# Substitutions in an antibody Fv against a Weeksellaceae DUF2007 domain-containing protein

Target sequence: MKNPVPVFESESEKEIITVKALLEDAGIAVTDSGADHPKEDNGLASLFVDLPDEARAFKIIDAWLQENESE

Starting Fv, with each chain numbered sequentially: VH: EVQLVQSGAEVKKPGESLKISCKASGYTFNFYYIGWVRQMPGKGLEWMGIIDPDDGDTRYSPSFQGQVTISADKSISTAYLQWSSLKASDTAMYYCARSIGRVPLFAYWGQGTLVTVSS VL: DIQMTQSPSSLSASVGDRVTITCQASQDVIYGLNWYQQKPGKAPKLLIYDASFLDTGVPSRFSGSGSGTDFTLTISSLQPEDIATYYCQQYDSDYPLTFGQGTKVEIK

Here is the predicted structure of the unmutated complex.
Amino acid sequence: MKNPVPVFESESEKEIITVKALLEDAGIAVTDSGADHPKEDNGLASLFVDLPDEARAFKIIDAWLQENESE
Amino acid sequence: EVQLVQSGAEVKKPGESLKISCKASGYTFNFYYIGWVRQMPGKGLEWMGIIDPDDGDTRYSPSFQGQVTISADKSISTAYLQWSSLKASDTAMYYCARSIGRVPLFAYWGQGTLVTVSS
Amino acid sequence: DIQMTQSPSSLSASVGDRVTITCQASQDVIYGLNWYQQKPGKAPKLLIYDASFLDTGVPSRFSGSGSGTDFTLTISSLQPEDIATYYCQQYDSDYPLTFGQGTKVEIK
Repeated sequence: MKNPVPVFESESEKEIITVKALLEDAGIAVTDSGADHPKEDNGLASLFVDLPDEARAFKIIDAWLQENESE
Repeated sequence: EVQLVQSGAEVKKPGESLKISCKASGYTFNFYYIGWVRQMPGKGLEWMGIIDPDDGDTRYSPSFQGQVTISADKSISTAYLQWSSLKASDTAMYYCARSIGRVPLFAYWGQGTLVTVSS
Repeated sequence: DIQMTQSPSSLSASVGDRVTITCQASQDVIYGLNWYQQKPGKAPKLLIYDASFLDTGVPSRFSGSGSGTDFTLTISSLQPEDIATYYCQQYDSDYPLTFGQGTKVEIK
């Protein structure tokens, strides 16, 4: 990953796993921040994508967020 | 659902001030940029500027820098576009639009506010 | 600033025709190129993002391609509901957002 940018942060491991899977299913390479130290910071884990994938990643995440919030 | 509801049409005279609004619902207002787009009658789309409602950071198109003020009130999920002194050339349709994350990709648009400035 | 020039400014085509709209940037577009559709009397609607990805619900007859300075929106088989003005839009971390001047598509 040449130019990693953060696209999602959550305290929920379930949300991190879900969003990572959505992005990977769309063919987007994803790295998480907490592979070695998931509890070190404020309890947030972050997902990163390469800069060229940023717009696609945000579009997918937004669609997922809107589906959940409309319930 | 994401909704952006803009304030109603305005008829003004040159030299008057004006503040139009864009009220957002269906999402966490602070997480997304709001952009403003002008469309003069019969013309194309012009980006005016964009605001991060979380901290108030604002970027303007060079054509609009110093001509308008973009602001937001996150307590009521509302963005604003305002003029201190309208000109006849400000007659246009004005749209607000929500970004996707920090990417200025405008997936959601308000219905538009028609501003008519005539002497 | 990056200037976006669309061609043609307007066109008229028959139902079923393949329609091609081009967008040319004055400098390389690195971060993103989007396409919007605006039907008469309506707000713009996102059609394609990041040059080639269709937004949700956009019919598969629409496609986008290109990189650098040259980008293309194609409608493989024009339908009556595709009457609209189409705008390209770029963003770049170093330059302000800019729209192309628009391409008006009509049915003859």

All structures and binding effects here are predictions from evaluating computer-generated interfaces, not measurements.

## Round 1: heavy-chain Y27F and R102K

With Y27F and R102K, the modelled interface holds about level, and the starting design remains the incumbent. Heavy-chain Arg102 forms a salt bridge with the target's Glu54 and rests against Phe58, whereas the shorter lysine only grazes Phe58. Heavy-chain Phe27 keeps the tyrosine's faint contact with the target's Gln66 but not with Glu69. The salt bridge therefore seems dispensable.

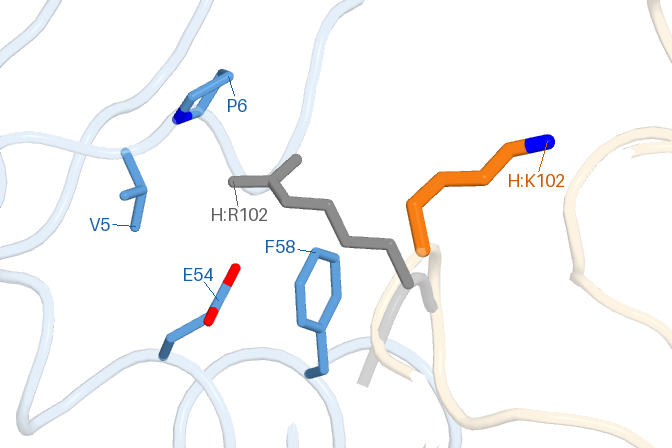
Heavy-chain R102K near the target's Glu54 and Phe58, with the old side chain gray, the new one orange and target residues blue. The close-ups each come from a single predicted structure, whose polar contacts are dashed; only those that persist from model to model count as bonds in the text.

## Round 2: heavy-chain Y108R; light-chain Y31W, D50I and D55Q

The modelled interface deteriorates, and the set is dropped. In the incumbent, heavy-chain Tyr108 hydrogen-bonds to the target's Asp62, light-chain Asp55 pairs with Lys59, and light-chain Tyr31 leans on Leu51. The variant cannot be placed reliably, so its contacts are unknown, but disturbing two polar links is a plausible cost.

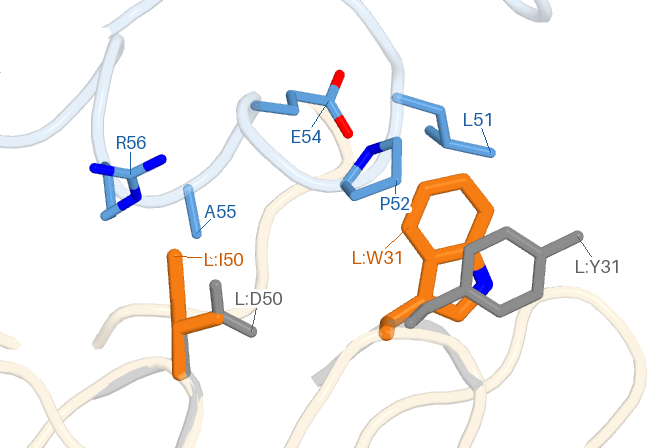
Light-chain Y31W and D50I laid onto the earlier pose, near the target's Leu51, Pro52 and Ala55.

## Round 3: heavy-chain V103I

V103I improves the modelled interface and gives a new incumbent. Valine at this CDR-H3 position packs against the target's Glu54 and Phe58. Isoleucine, one carbon larger, keeps both contacts and also reaches Ala55. Filling that small space with nonpolar surface probably explains the gain, even though heavy-chain Arg102 stops packing against Phe58.

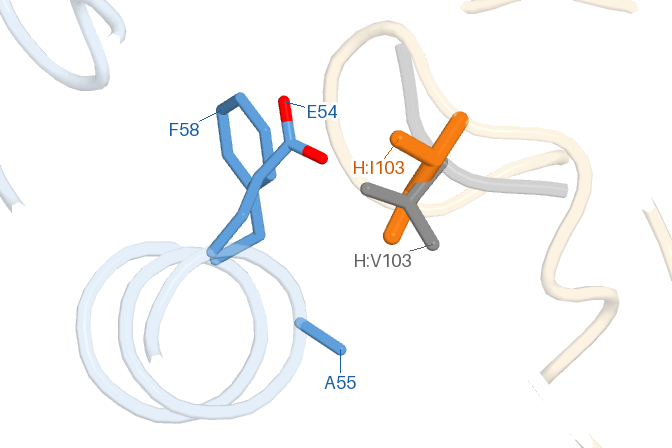
Heavy-chain V103I beside the target's Glu54, Ala55 and Phe58.

## Round 4: heavy-chain R98K, I100L and Y108E; light-chain Y91K

Here the modelled interface deteriorates sharply, and nothing is kept. Heavy-chain Arg98 and Tyr108 both engage the target's Asp62 in the incumbent. Lysine retains the charge but lacks arginine's broad hydrogen-bonding group, while glutamate would put one acid near another. Either could hurt, but without a dependable pose the four effects cannot be separated.

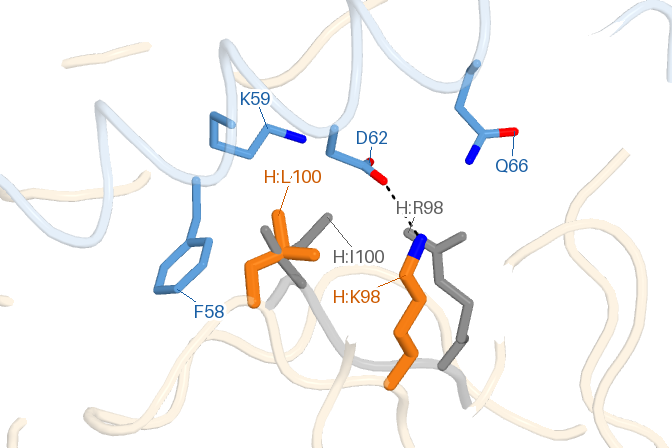
Heavy-chain I100L and R98K with the target's Phe58, Lys59, Asp62 and Gln66.

## Round 5: light-chain F53Y

F53Y leaves the modelled interface essentially unchanged and is not adopted. The CDR-L2 ring lies against the target's Arg56 before and after, and the added hydroxyl makes a hydrogen bond to it. Such a bond may gain little if it merely replaces bonds to water.

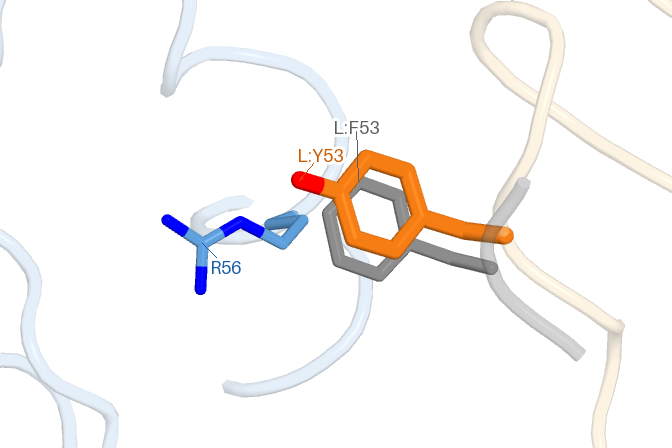
Light-chain F53Y next to the target's Arg56.

## Round 6: heavy-chain Y32S, L105W and Y108N; light-chain D55S

A steep deterioration of the modelled interface leaves the incumbent in place. The two heavy-chain tyrosines that hydrogen-bond to the target's Asp62 become much shorter residues. Beside the target's Lys59, light-chain position 55 loses its charge and heavy-chain Leu105 becomes bulky tryptophan. No convincing pose emerges, perhaps because both charged sites are disturbed together.

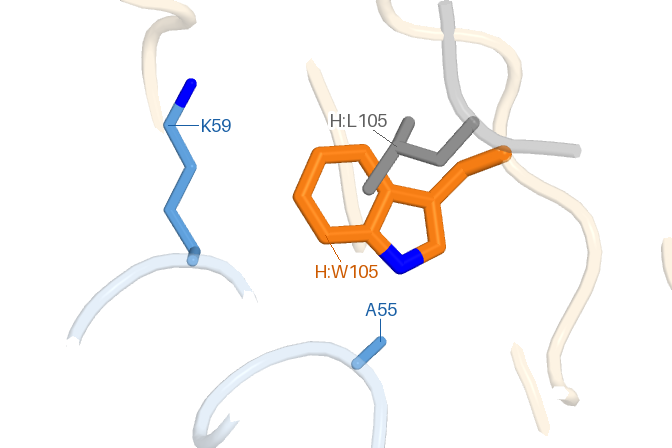
Heavy-chain L105W near the target's Ala55 and Lys59.

## Round 7: heavy-chain I100L; light-chain F53Y

The modelled interface stays much the same, so neither substitution carries forward. Heavy-chain Leu100 covers the target's Phe58, Lys59 and Asp62 just as isoleucine does, suggesting that either isomer fits. Light-chain Tyr53 again rests on the target's Arg56, this time without the hydrogen bond.

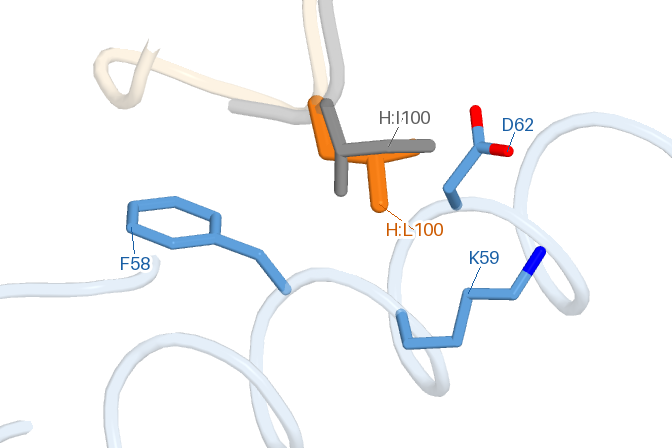
Heavy-chain I100L against the target's Phe58, Lys59 and Asp62.

## Round 8: light-chain Y49W and D55E

Under Y49W and D55E the modelled interface deteriorates markedly, and the pair is discarded. Light-chain Tyr49, a framework residue, lies across the target's Ala55, Arg56 and Lys59, while light-chain Asp55 forms the salt bridge to Lys59. Both replacements preserve the general chemistry but add size. The variant's placement is uncertain, though the result hints at little spare room here.

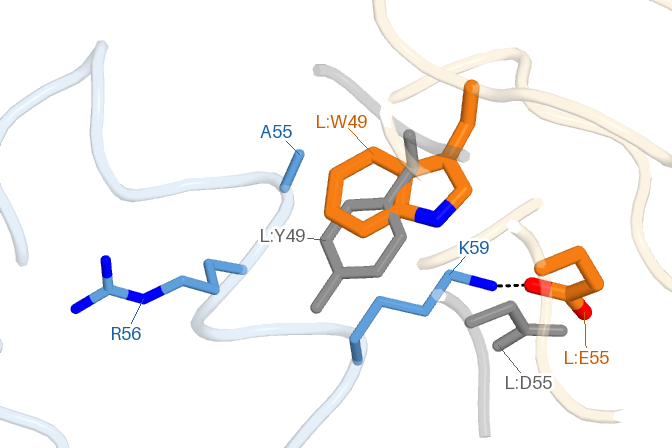
Light-chain Y49W and D55E near the target's Ala55, Arg56 and Lys59.

## Round 9: heavy-chain R98F; light-chain Y49E, D50F and F53D

This combination makes the modelled interface deteriorate and is set aside. Heavy-chain Phe98 cannot form a salt bridge with the target's Asp62, and acids replace the two light-chain rings that pack against Arg56. Acids might seem natural partners for arginine, but they offer no broad face for it to lie on. With no trustworthy pose, these remain possible causes only.

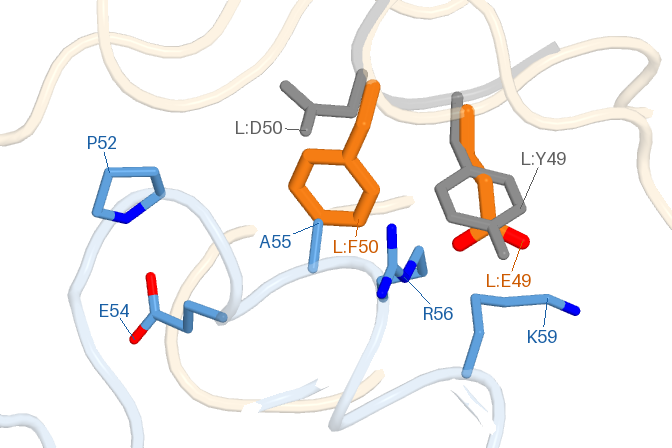
Light-chain Y49E and D50F laid onto the earlier pose, near the target's Pro52, Ala55, Arg56 and Lys59.

## Round 10: heavy-chain G26R and L105E

The modelled interface deteriorates severely with G26R and L105E, and the incumbent stands. Heavy-chain Gly26 only brushes the target's Gln66, and heavy-chain Leu105 packs against Lys59. The variant has no reliable placement. Glutamate may be costly to bury where leucine sits, or losing glycine may strain CDR-H1.

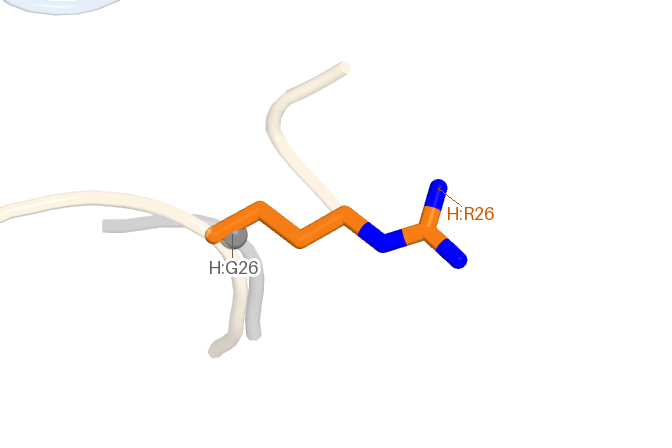
Heavy-chain G26R laid onto the earlier pose, with no target residue close enough to be drawn.

## Round 11: heavy-chain Y32H, G101D and Y108K; light-chain F53D

These substitutions are rejected after the modelled interface deteriorates heavily. They replace both heavy-chain tyrosines bonded to the target's Asp62, put an acid near its nonpolar Phe58, and remove a light-chain ring from its Arg56. The model cannot settle on a pose, so no single culprit can be named.

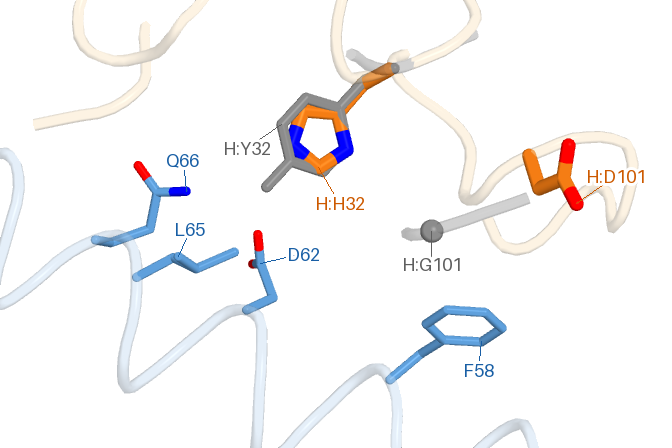
Heavy-chain Y32H and G101D laid onto the earlier pose, near the target's Phe58, Asp62, Leu65 and Gln66.

## Round 12: heavy-chain F31R and I100L

Together, F31R and I100L improve the modelled interface, and both enter the incumbent. Heavy-chain Phe31 has no consistent target contact, whereas arginine reaches the target's Leu65, presumably using its long hydrocarbon stem. Heavy-chain Leu100 keeps Lys59 and Asp62 but no longer packs on Phe58, and heavy-chain Tyr32 gains packing against Asp62. Round 7 makes F31R the likelier contributor, although it is never tested alone.

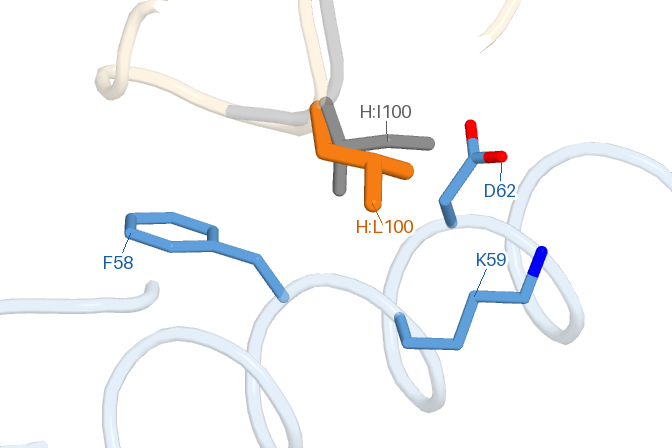
Heavy-chain I100L with the target's Phe58, Lys59 and Asp62.

## Round 13: heavy-chain F106L; light-chain Y31F, G32Y and F53Y

The modelled interface improves, and all four substitutions are carried forward. In CDR-L1, position 31 shifts from the target's Leu51 to Pro52, while the new Tyr32 lightly touches Leu51, placing two rings by this nonpolar patch. Light-chain Tyr53 stays on the target's Arg56, and heavy-chain position 106 has no steady target contact either way.

Elsewhere, heavy-chain Leu100 regains the target's Phe58 and heavy-chain Tyr108 adds a hydrogen bond to Gln66, while light-chain Asp50 eases off Ala55. The gain may reflect a small overall reseating and cannot be assigned to one substitution.

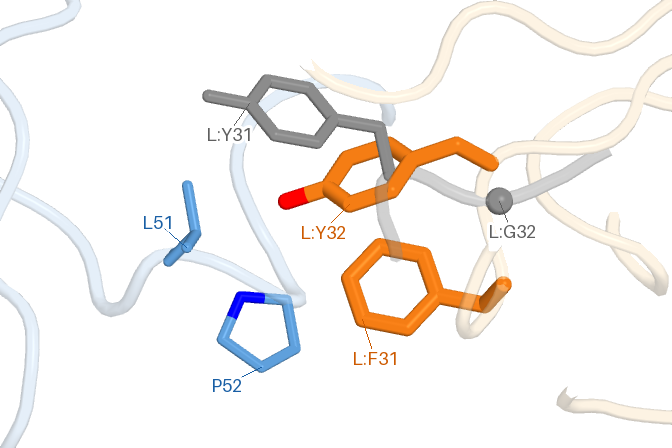
Light-chain Y31F and G32Y near the target's Leu51 and Pro52, with the old binder laid onto the new pose.

## Round 14: light-chain D50T and T56I

D50T with T56I makes the modelled interface deteriorate greatly, so neither is retained. Light-chain Thr50 keeps a faint contact with the target's Ala55 but loses the one with Pro52, while light-chain Ile56 packs against Lys59 more fully than threonine does. These modest contact changes do not explain the loss.

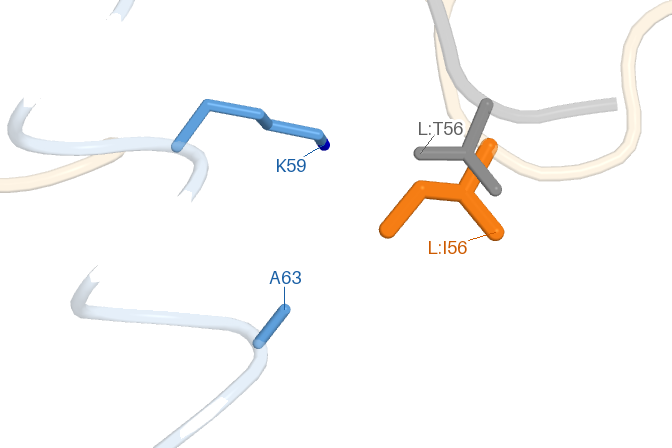
Light-chain T56I near the target's Lys59 and Ala63.

## Round 15: heavy-chain R98K and I103W; light-chain Y32H and Y49G

The incumbent stays, as the modelled interface deteriorates by a wide margin. Tryptophan may overfill the space that heavy-chain Ile103 occupies by the target's Glu54, Ala55 and Phe58. Glycine removes the light-chain Tyr49 ring entirely, and the heavy-chain partner of the target's Asp62 is altered too. An uncertain pose leaves their shares unresolved.

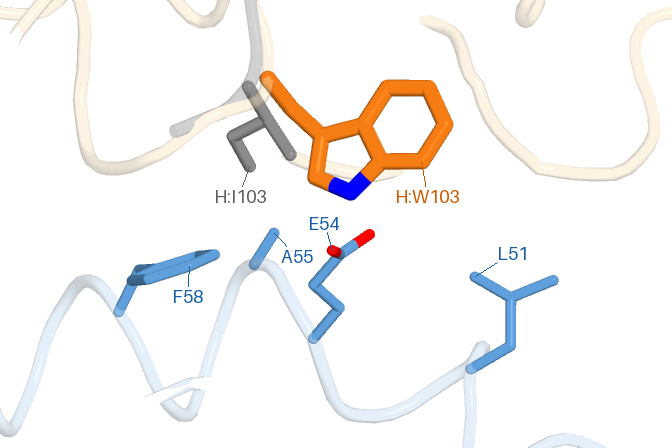
Heavy-chain I103W laid onto the earlier pose, near the target's Leu51, Glu54, Ala55 and Phe58.

## Round 16: heavy-chain L105Q; light-chain Y32D

A large deterioration of the modelled interface rules this pair out. Heavy-chain Leu105 now only skims the target's Ala55, as light-chain Tyr32 does Leu51. Both replacements bring polar groups toward nonpolar surface, which may be unfavorable, or they may unsettle the loops. The variant cannot be positioned well enough to tell.

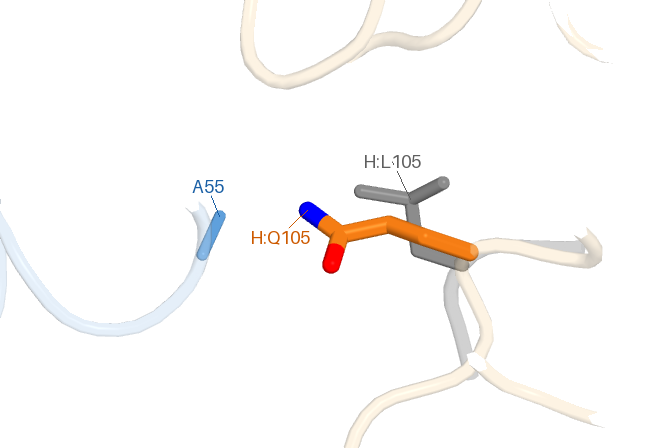
Heavy-chain L105Q near the target's Ala55.

## Round 17: heavy-chain L100M; light-chain Y32M

With two methionines, the modelled interface deteriorates sharply, and the incumbent is kept. Heavy-chain Met100 adds the target's Asp62 to leucine's contacts with Phe58 and Lys59, and light-chain Met32 and Phe31 both pack against Leu51. The contacts do not account for the result, though fixing two flexible side chains in place could carry a cost.

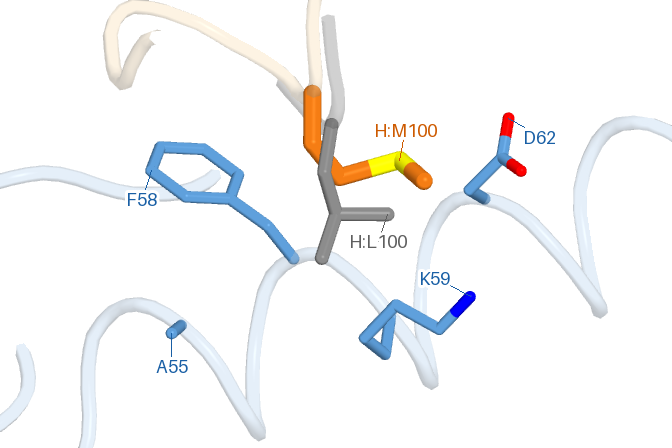
Heavy-chain L100M with the target's Ala55, Phe58, Lys59 and Asp62.

## The final design and what the target favors

The best design comes from round 13 and carries heavy-chain F31R, I100L, V103I and F106L with light-chain Y31F, G32Y and F53Y. Its modelled interface is greatly improved over the start, and is predicted with moderate confidence.

Final sequence: VH: EVQLVQSGAEVKKPGESLKISCKASGYTFNRYYIGWVRQMPGKGLEWMGIIDPDDGDTRYSPSFQGQVTISADKSISTAYLQWSSLKASDTAMYYCARSLGRIPLLAYWGQGTLVTVSS VL: DIQMTQSPSSLSASVGDRVTITCQASQDVIFYLNWYQQKPGKAPKLLIYDASYLDTGVPSRFSGSGSGTDFTLTISSLQPEDIATYYCQQYDSDYPLTFGQGTKVEIK

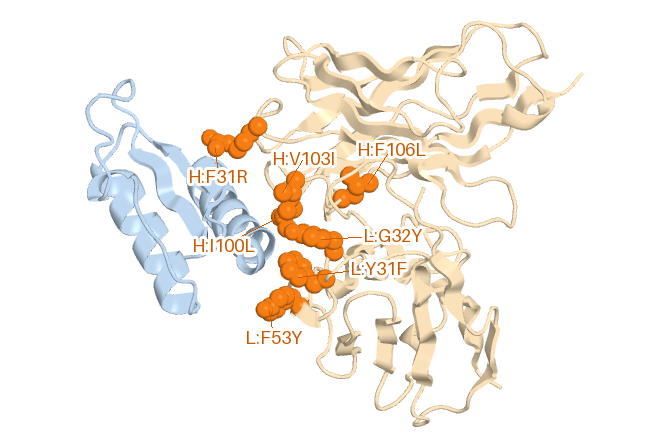
The whole final complex, with the target pale blue, the binder pale orange and side chains that differ from the start as orange spheres.

The predictions favor a binder that meets two charges on the target's helical surface. Asp62 takes a salt bridge from heavy-chain Arg98 and hydrogen bonds from heavy-chain Tyr32 and Tyr108, while Lys59 pairs with light-chain Asp55. Every variant altering these partners fares worse, though always alongside other substitutions.

Around them, the predictions favor branched aliphatic side chains: isoleucine at heavy-chain 103 over the target's Ala55 and Phe58, the only gain isolated to one substitution, and leucine or isoleucine at heavy-chain 100. Rings suit light-chain 49 and 53 against the target's Arg56, and light-chain 31 and 32 near Pro52 and Leu51. Heavy-chain Arg31 extends the interface to the target's Leu65.

They disfavor combinations that enlarge closely fitted side chains, swap these rings for acids, or make heavy-chain Leu105 polar. Extra contacts alone do not ensure a better predicted interface.